User: How does a nanobody grip a patch of strands and loops where nonpolar side chains lie among acids and lysines? The target is a DapH/DapD/GlmU-related protein from Bacteroidota.

Target sequence: MTLGDSVHIGHHGRVEGVAAYMGIKYSPAILLEDRVTIQQNLHLTCAGSIEVGKDTAIAANVSITDIDHPYKDIQVAPEYQTLVVTPVVIGAACKIYNNVVILPGVKLGKHCVVGANAVVRKGDYPDYSIITGSPAIIVKRFDFNSNSWKATNPDGTFTVFN

Starting nanobody: QVQLQESGGGLVQAGGSLRLSCAASERPVSELNVGWFRQAPGREREFLAQIRSKLPLTYYAESVKDRTTISRDNAKNTVYLEMNNLNADDTGIYFCAAREGGGSFWASDYDYWGQGTQVTVSS

The two are predicted to dock like this:
Amino acid sequence: MTLGDSVHIGHHGRVEGVAAYMGIKYSPAILLEDRVTIQQNLHLTCAGSIEVGKDTAIAANVSITDIDHPYKDIQVAPEYQTLVVTPVVIGAACKIYNNVVILPGVKLGKHCVVGANAVVRKGDYPDYSIITGSPAIIVKRFDFNSNSWKATNPDGTFTVFN
Amino acid sequence: QVQLQESGGGLVQAGGSLRLSCAASERPVSELNVGWFRQAPGREREFLAQIRSKLPLTYYAESVKDRTTISRDNAKNTVYLEMNNLNADDTGIYFCAAREGGGSFWASDYDYWGQGTQVTVSS
């Protein structure tokens, strides 16, 4: 695990690098850049890589993982199916509110806000996005053409009738 | 500010390979998240690959991941894209782009762009 300057992690956090699972070896890489702050009860599990950009603030009870158990082989319990590992990148200057779940393959741009209790699934979330819900969707983005925050479709494209 | 210049394009036979270079100036390429995009005629720019600055992580579009490699040479201040087993759908203008601070691969989130280099795949 690599920590930048002035990183703070609150009480009862669990940060786990998974080096081996069911006979397969992994090389987990976790980066928390400068001034990342994380409140209590973080649960972070990593087998591939998780990167958190500078100045990002993570509230209490947030869960982050790059590990998934497939379910599609109906002859094998999901726990015993081979892990799928898809890296997570959280951009700089984000705010991630209480009880958010960040699932494998999330690529979050800079200055994103993730509303409390959101479940963020695999996806590519552009800079300056407001993301909420379970499953989470993009609800607003900053539009540099109009210099204002505007409503979006769930995929992050701007609506025609701003 | 950084200046980016692509090279290595041209005419390639189907089934062949390409190796593109993105030379950076005015700033170390190792400080930036550098990506490759392409634009086929009549289509929007398509993300191909990114190399991260902080961790030596590489990301690939699913459509090309099995035949594509992105790499960085800090001494030459250059990022490379190698792609094998080319076909006609690979014809287009290939762009190098760079950004800071974000995880997004949206083309609109990249701050610096090269001028592009044409790749044409003949059958």

Model: It has to cover the nonpolar surface while giving nearby charges partners or access to water. The structures and outcomes here all come from computation, not experiment. Residues are numbered sequentially along each chain, with no antibody numbering scheme.

User: In the binder's CDR2, Leu55 rests against the target's Ala29 and Leu31. If I put threonine in its place, does predicted binding go down?

Model: Yes, it drops sharply, and no reliable pose emerges. Threonine is shorter and more polar, so it probably covers that greasy spot poorly.

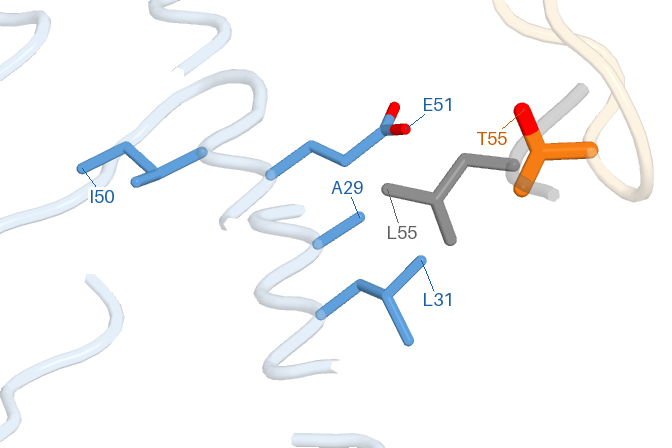
Threonine in place of Leu55, overlaid on the earlier pose near Ala29 and Leu31, with the old side chain gray, the new one orange and target residues blue. In every panel, a dashed line is a polar contact in that particular model; the text follows the consensus of the predictions, so the two can differ.

User: Tyr59, also in CDR2, lies against the target's Pro87. Would valine there make the modelled binding worse or better?

Model: Much worse, with no dependable placement of the binder. Aromatic rings sit well against proline, and valine likely lacks the reach and flat face to do the same.

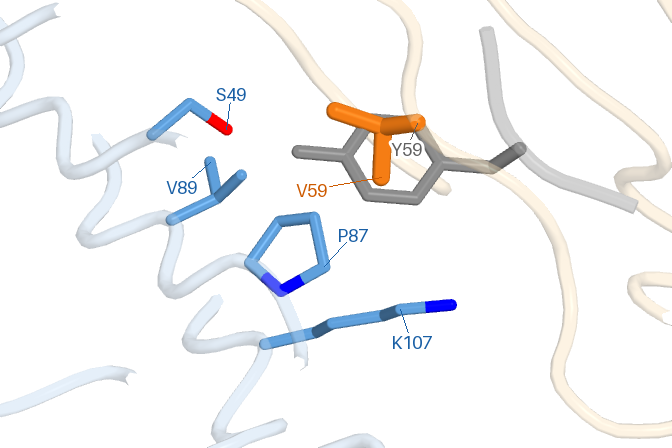
Valine in place of Tyr59, with the target's Pro87, Val89 and Lys107.

User: In CDR3, Gly101 forms a backbone hydrogen bond with the target's Ala92. Does a candidate with asparagine there improve on the starting design?

Model: Yes, predicted binding improves. Asn101 keeps the bond and also leans on Ala92, which plausibly accounts for the gain. This becomes the working design.

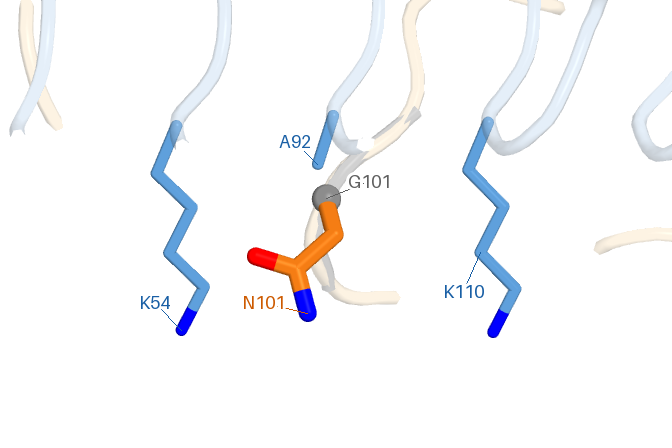
Asparagine in place of Gly101, with the target's Lys54, Ala92 and Lys110.

User: The binder's Gly103 hydrogen-bonds to the target's Leu108, backbone to backbone. If I introduce arginine, does computed binding fall?

Model: Yes, steeply, and the complex is no longer modelled with confidence. There may be no room for a side chain, or the loop may need a bend that only glycine makes easily.

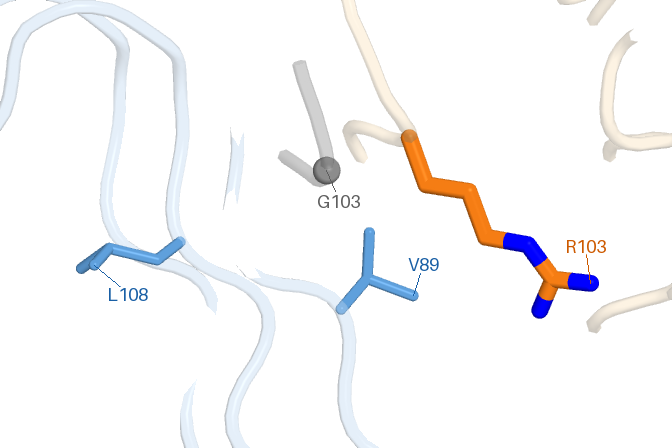
Arginine in place of Gly103, overlaid on the earlier pose near the target's Val89 and Leu108.

User: The binder's Tyr59 now touches the target's Lys107 as well as Pro87. Would arginine in its place be worse or better?

Model: Far worse in the prediction, which finds no trustworthy pose. Arginine could repel Lys107, but uncharged valine also fares badly, so loss of the ring is the likelier common cause.

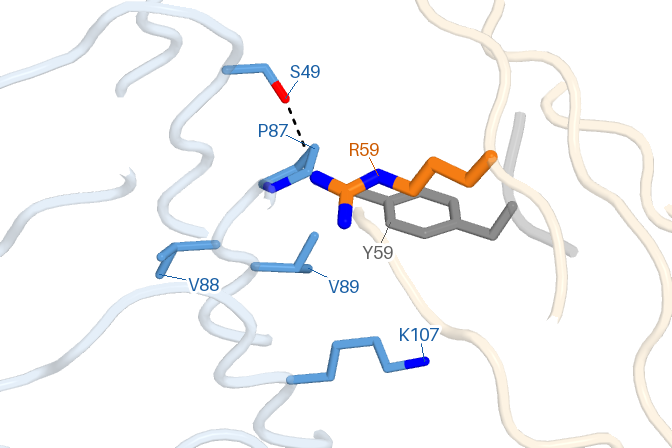
Arginine in place of Tyr59, with the target's Pro87, Val89 and Lys107.

User: Gly102 in CDR3 only grazes the target's Gly91, Leu108, Gly109 and Lys110. Compared with the working design, does isoleucine there improve binding?

Model: Yes, the modelled binding improves. Ile102 nestles against the target's Glu33, Glu51, Gly53 and Gly91 and takes over the backbone bond to Ala92 from Asn101. The binder's Arg52 and Leu57 gain contact with Glu51, and Tyr59 hydrogen-bonds to it. Filling vacant space seems to outweigh losing the binder's Lys54 contact with Leu31 and Gly103 bond to Leu108. The working design now carries Asn101 and Ile102.

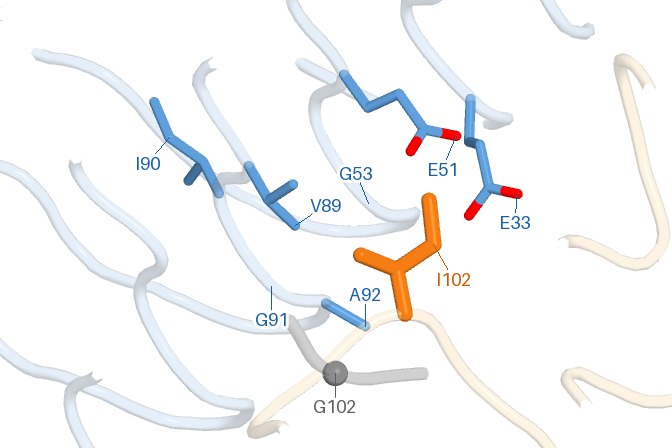
Isoleucine in place of Gly102, with the target's Glu33, Glu51, Gly53, Gly91 and Ala92.

User: Asp109 in CDR3 touches the target's Asp127 and hydrogen-bonds to its backbone, despite their like charges. If I swap in arginine, does predicted binding go down?

Model: Yes, it drops a long way, leaving the pose uncertain. Aspartate's short reach and backbone bond may matter more than the repulsion. The binder's Arg99 also already pairs with Asp127, so another arginine could crowd it.

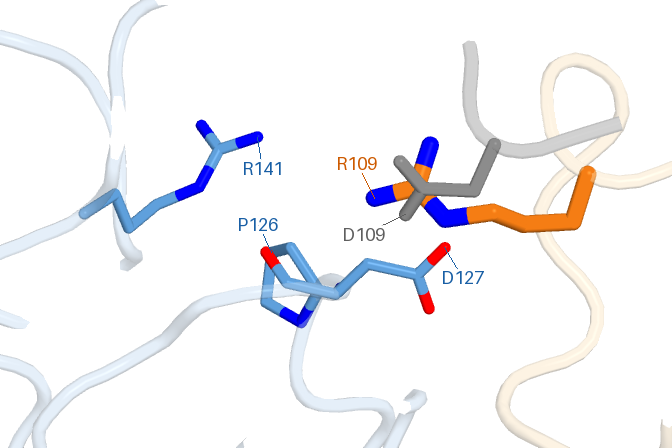
Arginine in place of Asp109, with the target's Pro126, Asp127 and Arg141.

User: Arg52 in CDR2 lies along the target's Glu51 and forms a salt bridge with it. Would histidine make the binder worse or better?

Model: Worse, by the computation. His52 touches the target's Leu31 and hydrogen-bonds to Glu33 and Glu51, but the salt bridge goes, as do the binder's Leu57 contacts with Ser49 and Glu51. A mostly neutral ring probably suits these acids less than a positive charge does.

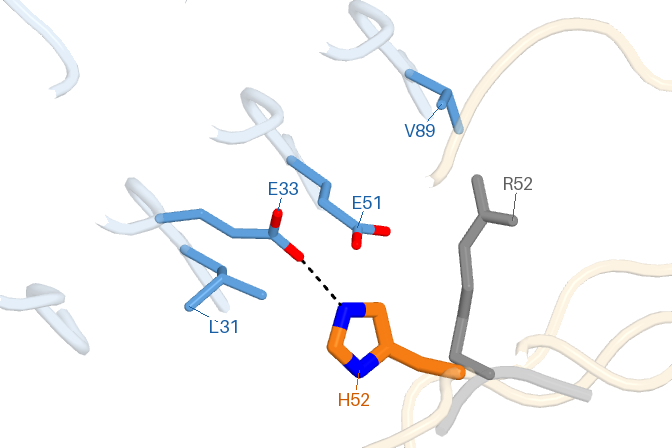
Histidine in place of Arg52, with the target's Leu31, Glu33 and Glu51.

User: The binder's Leu55 still touches the target's Leu31. Does proline there improve on the working design?

Model: No, predicted binding declines. Pro55 still meets Leu31, and CDR3 gains some contacts, but the binder's Leu57 leaves Ser49 and Ile102 loses its bond to Ala92. Staying nonpolar may soften the cost, while the rigid ring may shift the loop.

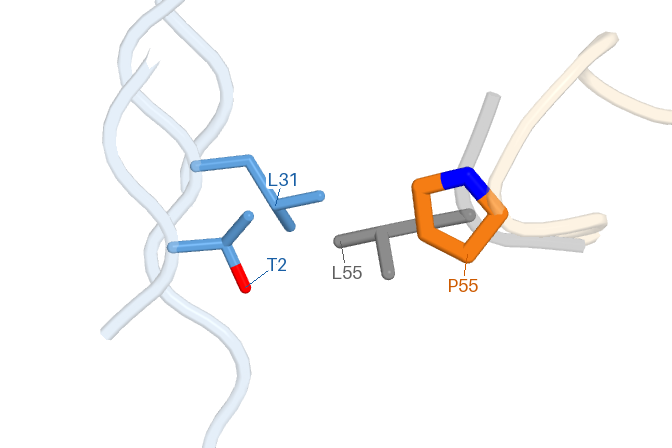
Proline in place of Leu55, with the target's Thr2 and Leu31.

User: Ser104 in CDR3 sits against the target's Pro126 and Asp127, and its backbone hydrogen-bonds to the latter. If I introduce glycine, does modelled binding drop?

Model: Yes, it drops. Gly104 merely skims the target's Lys107, Leu108, Gly109 and Asp124. A few contacts appear elsewhere, but Ile102 loses its Ala92 bond. Serine's small side chain probably helps seat the loop.

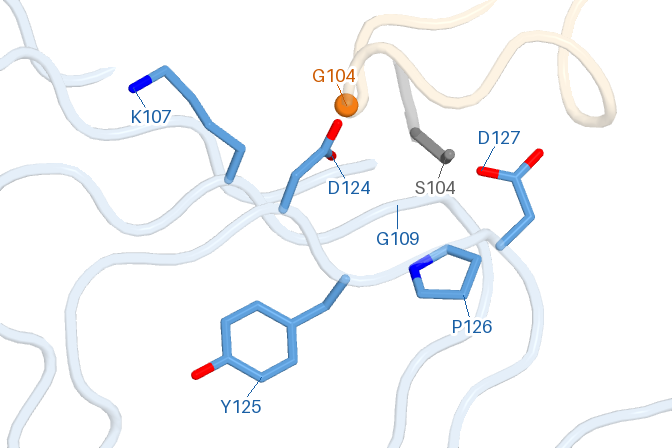
Glycine in place of Ser104, with the target's Lys107, Asp124, Pro126 and Asp127.

User: The binder's Gly103 now just brushes the target's Gly91, Leu108, Gly109, Lys110 and Asp127. Would alanine be worse or better?

Model: Much worse in the prediction, with no convincing pose. Even a methyl group is poorly tolerated, which suggests tight space or a backbone shape that needs glycine.

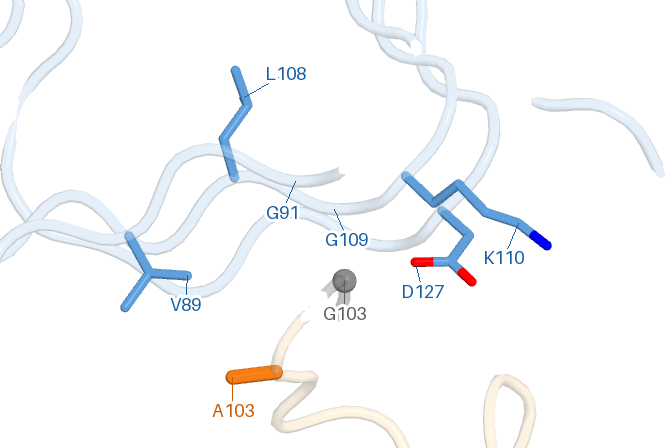
Alanine in place of Gly103, overlaid on the earlier pose near the target's Gly91, Leu108 and Gly109.

User: What about phenylalanine in place of the binder's Ser104, which contacts the target's Pro126 and Asp127? Does it improve on the working design?

Model: No, computed binding declines severely, and the binder finds no reliable position. The ring is probably too bulky. Together with the glycine result, that suggests a narrow size window.

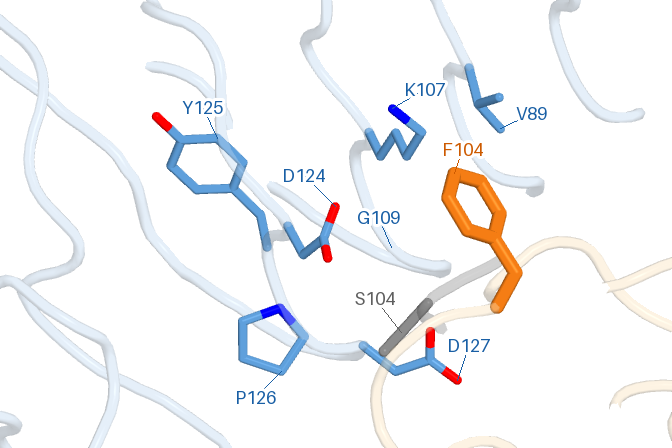
Phenylalanine in place of Ser104, overlaid on the earlier pose near the target's Asp124, Pro126 and Asp127.

User: If I put aspartate in place of the binder's Gly103, lightly touching the target's Lys110 and Asp127 among others, does predicted binding go down?

Model: Yes, heavily, again without a credible pose. Positive, neutral and negative side chains all fare badly here, which points to geometry more than charge.

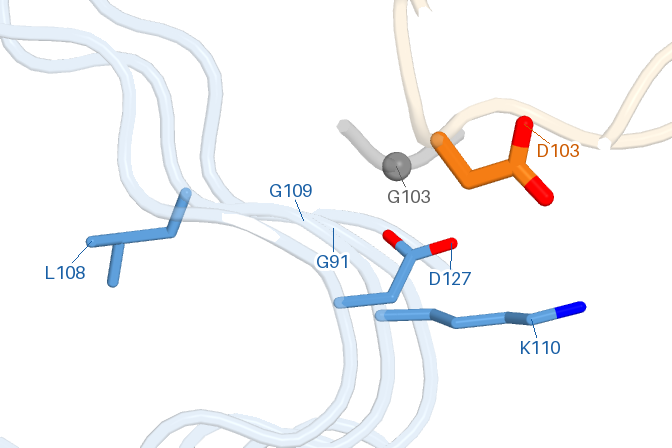
Aspartate in place of Gly103, with the target's Leu108, Lys110 and Asp127.

User: Trp106 in CDR3 hydrogen-bonds to the backbone of the target's Asp124 and lies against that residue, Pro126, Arg141 and Gly156. Would leucine be worse or better?

Model: Better, as modelled. Leu106 touches only Asp124 and Pro126. The binder's Ser104 moves from Pro126 to Lys107 and Asp124, Asp109 reaches Pro126, and Arg99 moves away from the like-charged Lys110, though Ile102 loses its Ala92 bond. A smaller side chain may let the loop settle, but the contacts don't clearly explain the gain. Leu106 joins the working design.

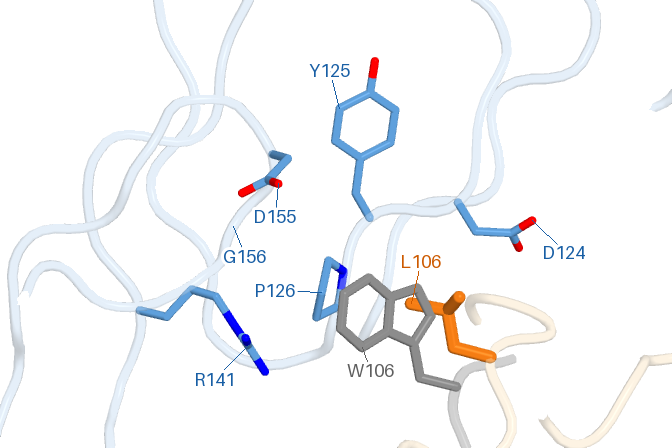
Leucine in place of Trp106, with the target's Asp124, Pro126, Arg141 and Gly156.

User: The binder's Phe105 rests on the target's Lys107, and its backbone hydrogen-bonds to Asp124. Does proline there improve on the working design?

Model: No, predicted binding declines greatly. Pro105 touches both residues, but the hydrogen bond is gone. The binder's Ser104 gains a bond to the backbone of Tyr125, while Arg52 loses a salt bridge with Glu33. Proline has neither a backbone NH nor an aromatic face, and either absence could be responsible.

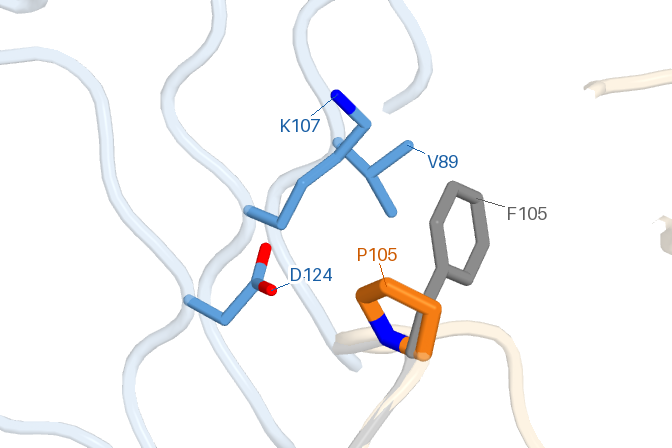
Proline in place of Phe105, with the target's Val89, Lys107 and Asp124.

User: Which design comes out best overall?

Model: The one with asparagine in place of Gly101, isoleucine in place of Gly102 and leucine in place of Trp106. It is predicted to bind far better than the start, with a confidently modelled interface.

Final nanobody: QVQLQESGGGLVQAGGSLRLSCAASERPVSELNVGWFRQAPGREREFLAQIRSKLPLTYYAESVKDRTTISRDNAKNTVYLEMNNLNADDTGIYFCAARENIGSFLASDYDYWGQGTQVTVSS

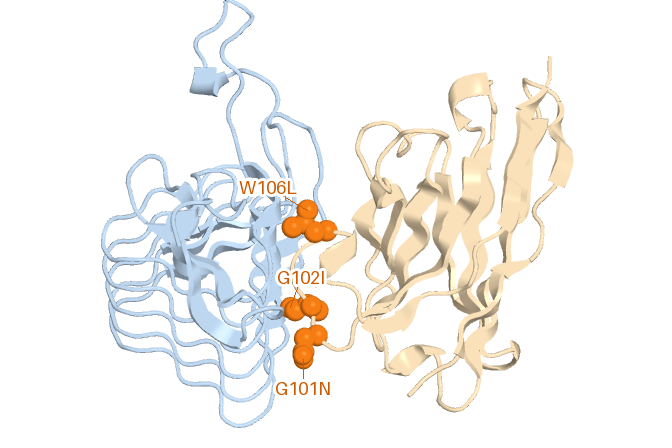
The whole final complex, with the target pale blue, the binder pale orange and the side chains that differ from the start as orange spheres.

User: So what does this target want from a binder?

Model: In CDR2, the predictions favor arginine at 52, pairing with the target's Glu33 and Glu51, and tyrosine at 59, covering Pro87 and Val89 while hydrogen-bonding to Glu51. They also prefer leucine at 55, although it is not among the final design's main contacts.

In CDR3, they favor asparagine at 101 against the target's Ala92, and a branched nonpolar side chain at 102 against Glu51, Gly53 and Val89. Next come glycine at 103, a small serine at 104, phenylalanine at 105 on Lys107, and leucine at 106 on Asp124 and Pro126. Aspartate at 109 bonds to the backbone of Asp127, whose charge is met by the binder's Arg99.

They argue against side chains at 103, bulk or glycine at 104, proline at 55 or 105, threonine at 55, and giving up the charge at 52 or the ring at 59. They also disfavor arginine at 109, however inviting the neighboring acid looks.